Tuning a nanobody against a Leptospira DUF86 protein

The target is a DUF86 domain-containing protein from Leptospira. The nanobody is modelled against a largely helical site, where hydrophobic side chains lie beside loops bearing acidic residues.

Target sequence: MPRDIIVLIEDILKAIDEIFEFVNDITDLNQYRNDVLRKRAVERNLEIIGEVVKKIPDSIKFKNPDVEWRQIAGLRDFIAHGYFEIDDEIIWNTVQVHLKPFRERIKLIQNQV

Starting nanobody: EVQLVESGGGLVQPGRSLTLSCAASGFTFIPGGMGWYRQAPGKQRELVAAIANLRTKYADSVKGRFTISRDNAKNSIYLQMNSLRPEDTALYYCARSVSPISLDNFDYWGQGTQVTVSS

Co-folded model of the target and the binder:
Amino acid sequence: MPRDIIVLIEDILKAIDEIFEFVNDITDLNQYRNDVLRKRAVERNLEIIGEVVKKIPDSIKFKNPDVEWRQIAGLRDFIAHGYFEIDDEIIWNTVQVHLKPFRERIKLIQNQV
Amino acid sequence: EVQLVESGGGLVQPGRSLTLSCAASGFTFIPGGMGWYRQAPGKQRELVAAIANLRTKYADSVKGRFTISRDNAKNSIYLQMNSLRPEDTALYYCARSVSPISLDNFDYWGQGTQVTVSS
């Protein structure tokens, strides 16, 4: 059990850091929109983050209630292949504005386990 | 818990305009669907406008007068209310879904901001 949480946290951090590598040389939304390879890589890693967050124990989530755990856990369903696509601007904004603060929160949680 | 904070309500004369704002607090990735509901005294709460992903939805009574918009970086939505009428008087609630594509199944609610339209 405790070993599982350490691996889950490391998987989240790795997935986040890979996203930053994927978009390292992309400078704006129009460039992102036109780069199908990078978009798919980013979306895949966001889905991975969601799958890993589903496995995070409720005790951790309870101690960090200002994180939208339910939404993050559902990322695969929201980004899913099929009838619905999340707007590229929303994904790009997530990467540019929200992902780094989330990474820092996950690092704080890492220090507590 | 994620909190929704509405602002911008007030007393206005008929025919004037007002802008409501709602900000979601907390750490989030992809903003869930968000919307505005209103409840007048003695009436049931009704959807006014919602926005999720690439879609918007409006109540028939506000189409052409109200516009919902969002700022994803600030986790915020806005309701621009033009050509206000006395029947628009209500307590306006912000709502948010965990689903970024949902226009009608909301999980979080704000406390509301009062809009009063009268001479």

All structures and outcomes here are computed rather than measured, with each mutation's effect inferred from the predicted interface. Numbering is sequential along each chain, not by an antibody scheme. Every mutation is made in the template, the best nanobody so far, whose binding loops are CDR1, CDR2 and CDR3.

1. What happens on changing leucine 54 to lysine in CDR2? The variant comes out behind the starting template in the prediction. Leucine touches the target's Asp87, while lysine also reaches Glu85 and Ile86. However, the binder's Phe27 loses a backbone hydrogen bond to target Asp66 and contact with Val67, which may outweigh the local gain.

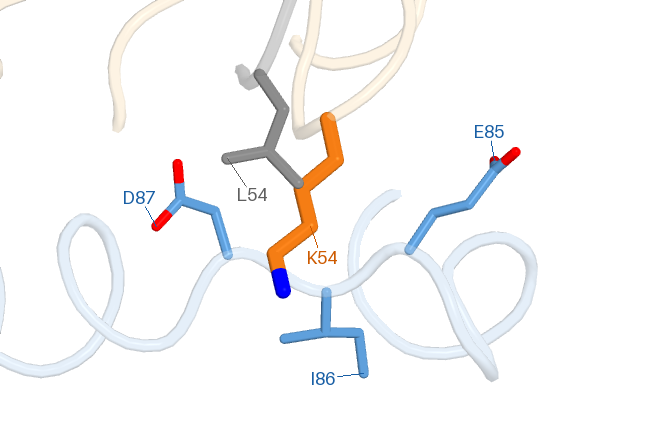
Leucine 54 to lysine beside target Glu85, Ile86 and Asp87, with the old side chain gray, the new one orange and target residues blue. Here and below, any dashes link polar atoms that lie close in one sampled model; the description keeps to bonds found in a majority of the models.

2. How do asparagine 53 to leucine in CDR2 and aspartate 107 to tyrosine in CDR3 fare together? They fall far behind, with no reliable placement on the target. Asparagine hydrogen-bonds to the backbone of target Glu85 and Asp87, and aspartate forms a salt bridge with target Arg70. Neither replacement can reproduce its predecessor's interaction, so either could be responsible.

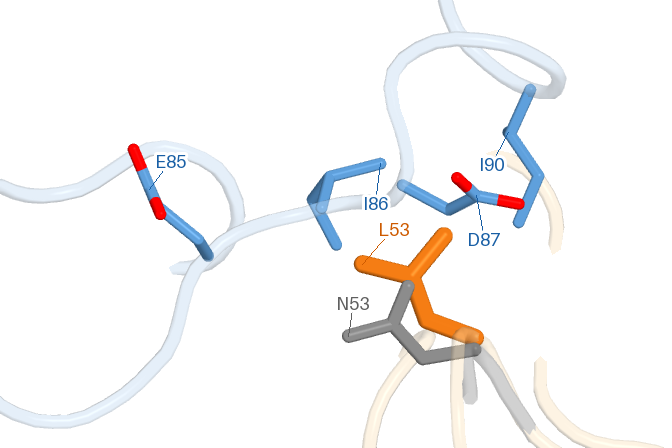
Asparagine 53 to leucine, overlaid on the template's pose near target Glu85, Ile86 and Asp87.

3. What does phenylalanine 29 to tryptophan do in CDR1? The prediction puts it behind. Phenylalanine occupies a hydrophobic pocket that includes the target's Leu46, Ile49, Ile72, Leu75 and Phe102. Tryptophan trades the first two for Glu68 and His98, suggesting that the larger ring sits less deeply.

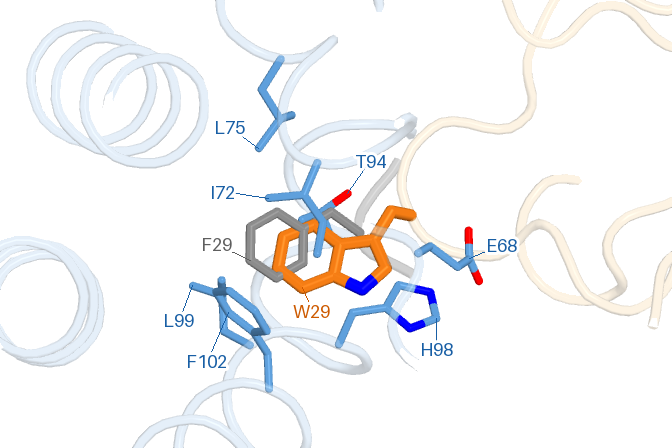
Phenylalanine 29 to tryptophan among target Glu68, Ile72, His98 and Phe102.

4. What about isoleucine 30 to valine with glycine 32 to isoleucine, both in CDR1? This pair comes out far behind and cannot be positioned with confidence. In the template, Ile30 rests against target Leu75 and Ile90, while Gly32 only grazes target Gln71. Lost packing or crowding at the former glycine could be the cause.

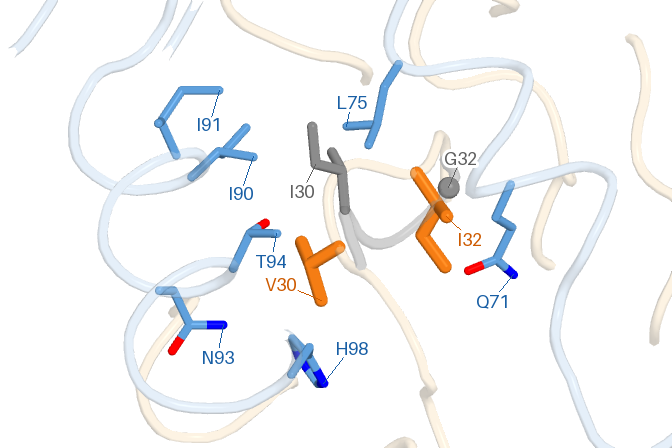
Isoleucine 30 to valine and glycine 32 to isoleucine near target Gln71, Leu75 and Ile90.

5. Where do phenylalanine 29 to isoleucine and, in CDR3, proline 100 to leucine leave the design? It comes out ahead in the prediction and becomes the template. Isoleucine stays in the pocket without reaching target Leu46 and Ile49, and leucine touches target Phe78 as proline does. These contacts do not explain the gain.

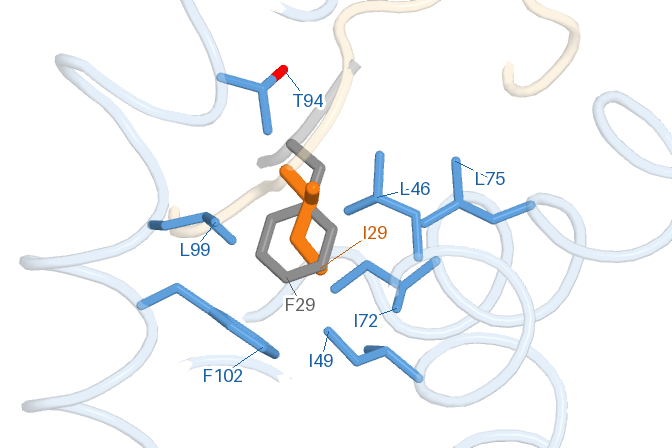
Phenylalanine 29 to isoleucine among target Leu46, Ile49, Ile72 and Phe102.

6. What follows from arginine 96 to histidine and isoleucine 101 to tryptophan in CDR3? The variant lands far behind, its binding geometry uncertain. Histidine, shorter and mostly neutral, is unlikely to preserve arginine's salt bridge with target Glu68. Tryptophan may also be too bulky where isoleucine meets target Phe84.

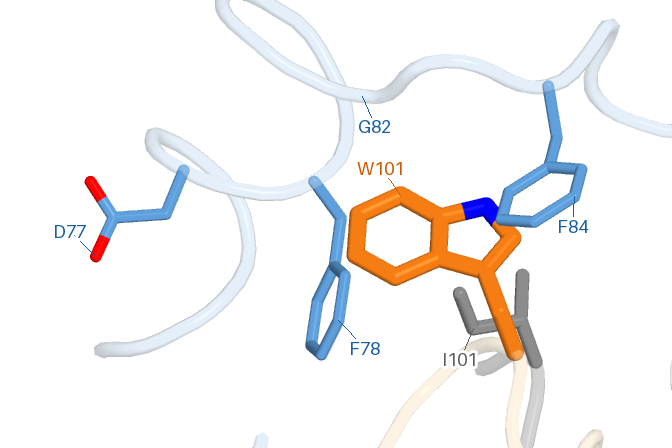
Isoleucine 101 to tryptophan, overlaid on the template's pose near target Phe78 and Phe84.

7. How does isoleucine 29 to phenylalanine fare alongside serine 99 to glycine in CDR3? The template stays ahead. Phenylalanine regains target Leu46 and Ile49, but the binder's Thr28 loses its hydrogen bond to target Gln71. Neither serine nor glycine steadily touches the target here, though glycine might loosen the loop.

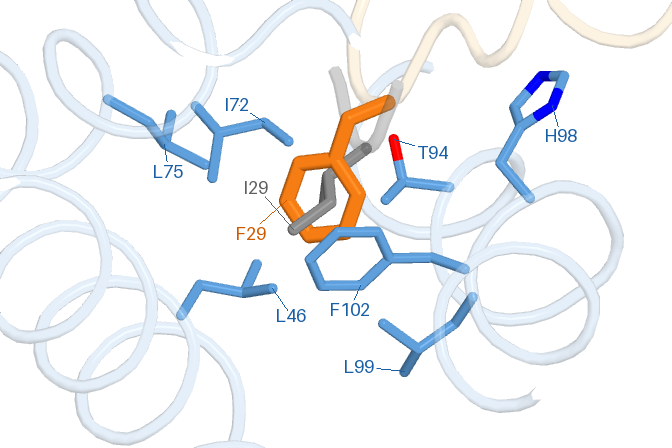
Isoleucine 29 to phenylalanine among target Leu46, Ile72, Leu75 and Phe102.

8. What if CDR1 takes threonine 28 to arginine and isoleucine 30 to threonine? The prediction leaves it far behind, without a dependable arrangement. The template's Thr28 touches target Glu68 and hydrogen-bonds to Gln71, a spacing that long arginine may not suit. The second mutation puts a polar group where isoleucine meets the target's hydrophobic Leu75 and Ile90.

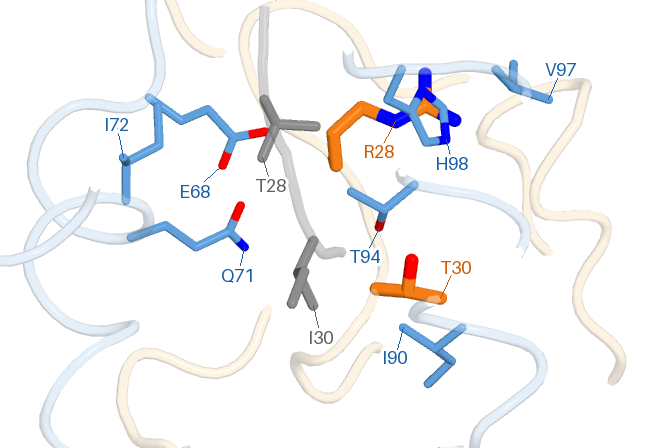
Threonine 28 to arginine and isoleucine 30 to threonine, overlaid on the template's pose near target Glu68, Gln71 and Ile90.

9. How do phenylalanine 27 to tyrosine in CDR1, isoleucine 29 to valine and leucine 54 to lysine combine? They come out ahead, and all three enter the template. Tyrosine keeps phenylalanine's contacts and adds target Phe102. Valine holds most of the pocket contacts, and lysine lies against the target's acidic Asp87. Since lysine alone falls behind in variant 1, the CDR1 mutations seem likelier contributors, but neither is isolated.

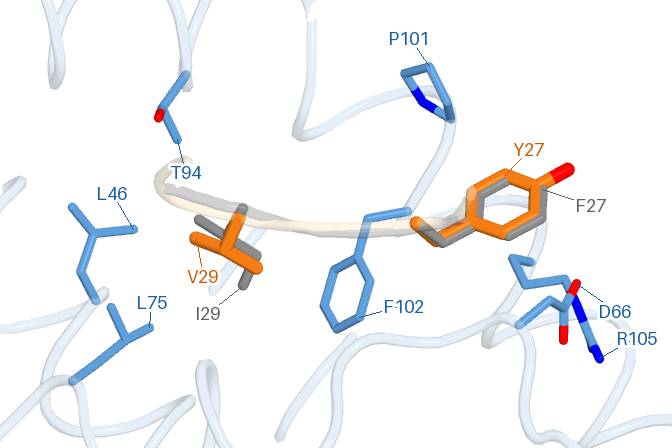
Phenylalanine 27 to tyrosine and isoleucine 29 to valine near target Asp66, Leu75, Phe102 and Arg105.

10. What comes of tyrosine 27 to isoleucine, valine 29 to glutamate and leucine 100 to tyrosine? The result is far behind. Isoleucine loses the backbone hydrogen bonds to target Asp66 and Glu68. Glutamate gives up the pocket contacts and sits near Glu68, where like charges probably repel. The new tyrosine's broader contacts, including a hydrogen bond to target Gln71, apparently cannot compensate.

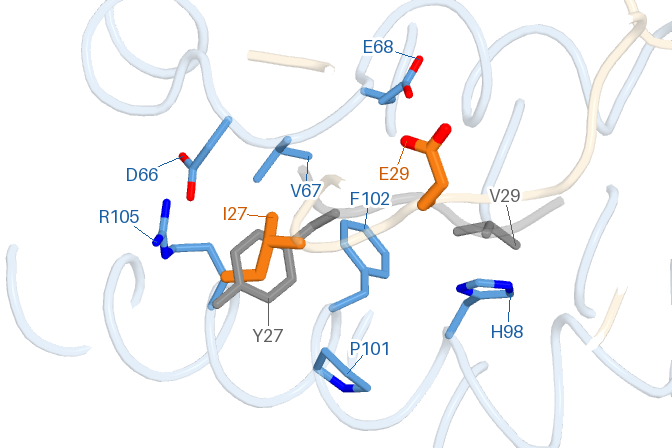
Tyrosine 27 to isoleucine and valine 29 to glutamate near target Asp66, Glu68 and Phe102.

11. What does leucine 100 to proline do by itself? It comes out ahead in the prediction and is carried forward. Proline keeps target Phe78 and exchanges Gln71 for the hydrophobic Ile86, and its ring may also steady CDR3. This suggests that variant 5 owes its gain to position 29, although the surrounding sequence differs.

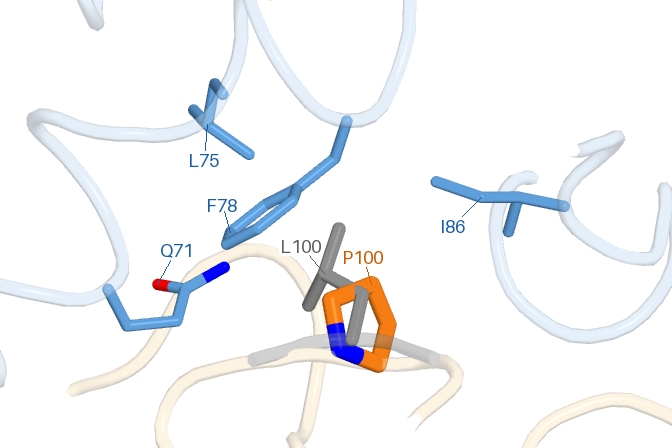
Leucine 100 to proline near target Gln71, Phe78 and Ile86.

12. How about tyrosine 27 to glutamate with aspartate 107 to glutamate? The pair trails far behind. The binder's Glu107 preserves the salt bridge to target Arg70. Its Glu27 keeps the backbone hydrogen bonds but loses packing against target Asp66, Pro101, Phe102 and Arg105, making the missing ring the likelier cause.

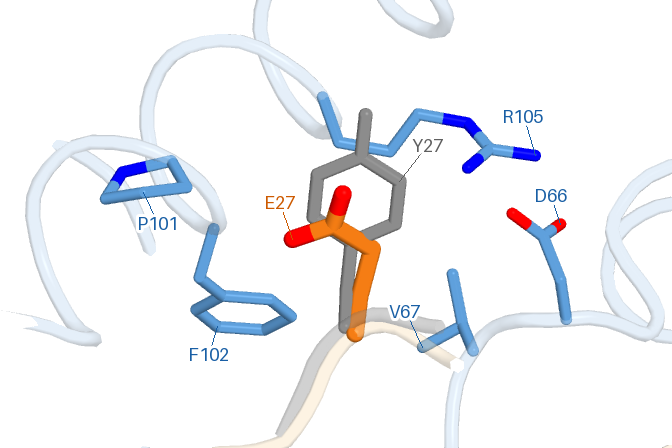
Tyrosine 27 to glutamate near target Val67, Pro101, Phe102 and Arg105.

13. Where do tyrosine 27 to asparagine and isoleucine 30 to threonine land? The prediction places them far behind. Asparagine adds a hydrogen bond to target Asp66 but loses Pro101 and Phe102. Threonine still touches target Leu75, without the backbone hydrogen bond to Gln71. Small polar groups seem poor substitutes along this stretch.

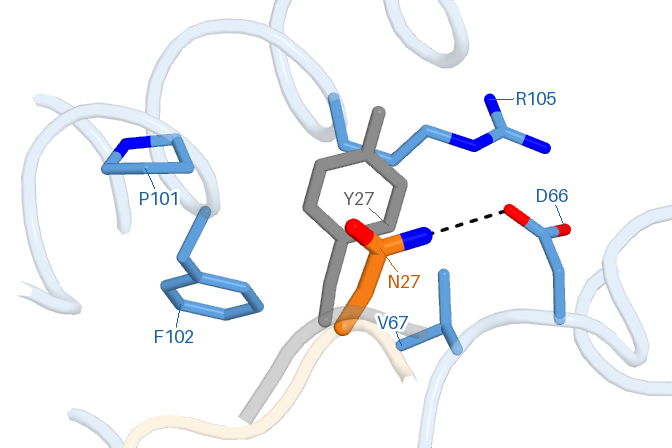
Tyrosine 27 to asparagine near target Asp66, Pro101 and Phe102.

14. What is the effect of asparagine 53 to aspartate with serine 99 to methionine? This variant comes out far behind. Methionine touches target Phe78, as serine does in this template. Aspartate cannot donate asparagine's hydrogen bonds to the target backbone and brings negative charge close to target Asp87, a plausible source of the loss.

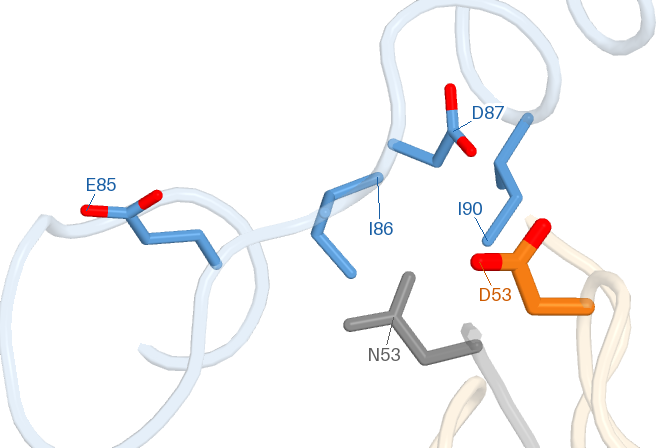
Asparagine 53 to aspartate near target Glu85, Asp87 and Ile90.

15. How do valine 29 to isoleucine, arginine 96 to tyrosine and serine 99 to tyrosine fare? Together they fall far behind. Isoleucine retains the pocket contacts, so suspicion rests on CDR3. There, Tyr96 loses the salt bridge with target Glu68 and merely brushes Gln71, while Tyr99 finds no lasting partner.

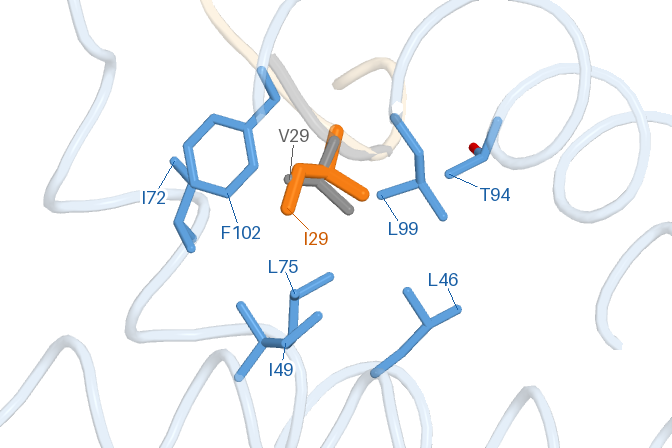
Valine 29 to isoleucine among target Ile72, Leu75, Thr94 and Phe102.

16. What happens with proline 100 to glycine and isoleucine 101 to valine? The variant comes out behind in the prediction. Glycine loses target Ile86 and scarcely reaches Phe78, while valine shifts from target Phe84 to Phe78. A smaller, more flexible loop tip probably covers this hydrophobic patch less well.

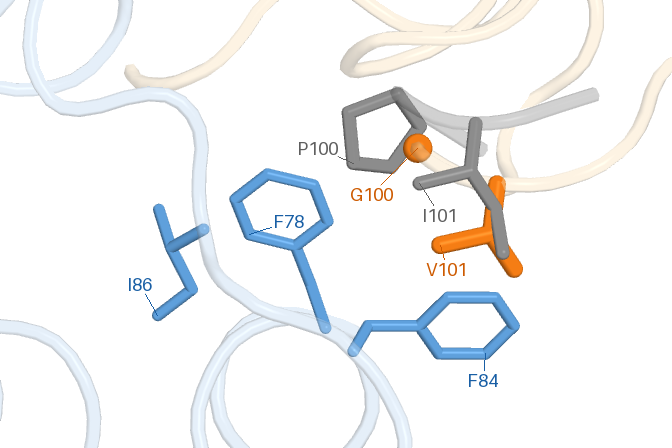
Proline 100 to glycine and isoleucine 101 to valine near target Phe78, Phe84 and Ile86.

17. What if proline 31 to valine in CDR1 accompanies proline 100 to glycine and isoleucine 101 to valine? The design ends up far behind the template, with no trustworthy placement. Only position 31 differs from variant 16, suggesting that this proline matters, through its contact with target His98 or by shaping CDR1.

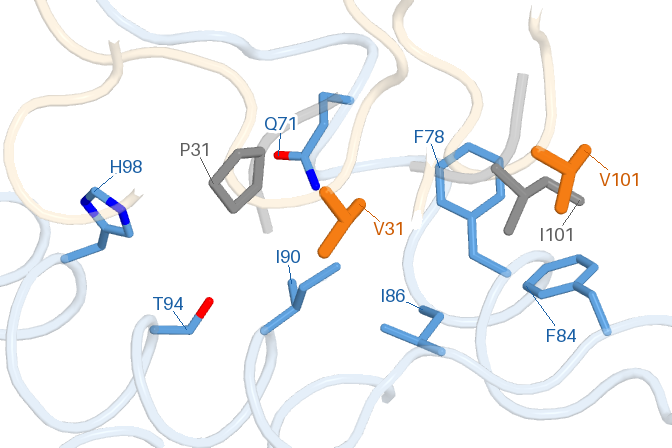
Proline 31 to valine and isoleucine 101 to valine, overlaid on the template's pose near target Phe78, Phe84 and His98.

18. How does tyrosine 27 to histidine do with valine 98 to serine in CDR3? The prediction puts the pair behind. Histidine retains target Val67, Pro101 and Arg105 but loses packing against Asp66 and Phe102. Serine keeps target Gln71 and loses Arg70. Either reduction in packing could contribute.

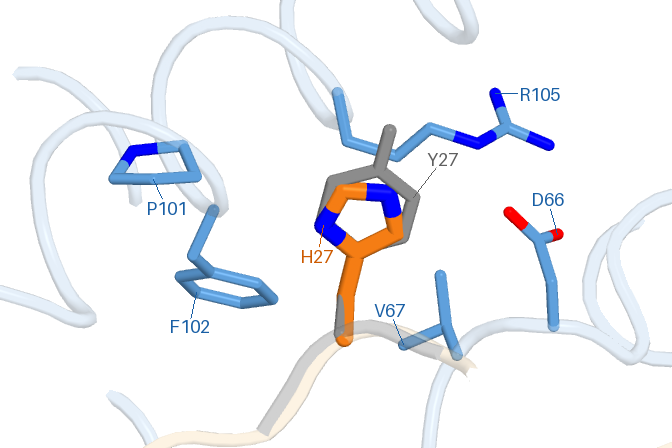
Tyrosine 27 to histidine near target Val67, Pro101, Phe102 and Arg105.

19. What does asparagine 53 to isoleucine do alone? It comes out far behind. Isoleucine touches target Phe78, Asp87 and Ile90 but forfeits the hydrogen bonds to the backbone of Glu85 and Asp87. Hydrophobic contact apparently cannot replace them, consistent with the leucine and aspartate variants.

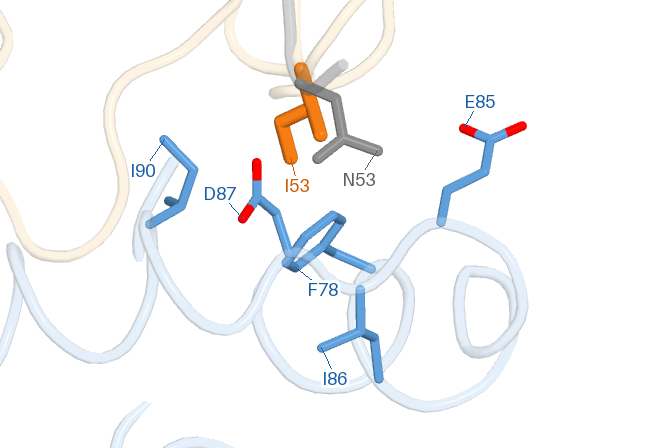
Asparagine 53 to isoleucine near target Phe78, Glu85, Asp87 and Ile90.

The best design is variant 11, far ahead of the start in the prediction. It carries phenylalanine 27 to tyrosine, phenylalanine 29 to valine and leucine 54 to lysine.

Final nanobody: EVQLVESGGGLVQPGRSLTLSCAASGYTVIPGGMGWYRQAPGKQRELVAAIANKRTKYADSVKGRFTISRDNAKNSIYLQMNSLRPEDTALYYCARSVSPISLDNFDYWGQGTQVTVSS

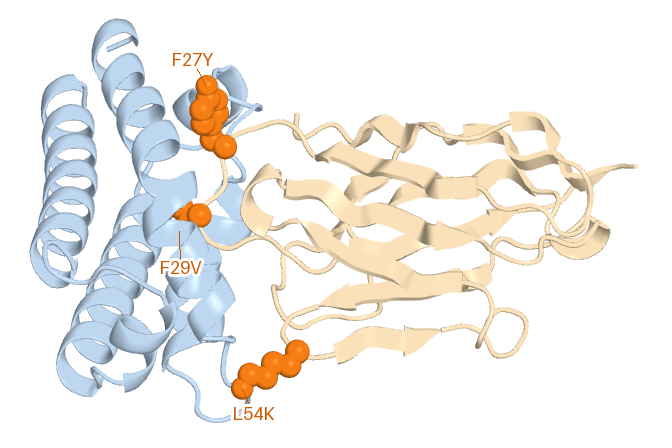
The final complex, with the target pale blue, the binder pale orange and side chains that differ from the start as orange spheres.

In the binder's CDR1, the predictions favor a large aromatic at 27 against target Pro101, Phe102 and Arg105, and a compact hydrophobic residue at 29 among target Ile72, Leu75, Leu99 and Phe102. They also favor keeping the binder's Ile30 and Pro31. In CDR2, they favor Asn53 as a neutral hydrogen-bonding partner for the target backbone. In CDR3, they favor Pro100 and Ile101 against target Phe78, Phe84 and Ile86, with the binder's Arg96 and Asp107 paired to target Glu68 and Arg70.

The predictions disfavor small polar or acidic residues at binder position 27, tryptophan or negative charge at 29, hydrophobic or acidic replacements at 53, and loss of the arginine at 96. The evidence is most direct for keeping Asn53 and Pro100 and avoiding Trp29, while the other preferences rest on combined mutations.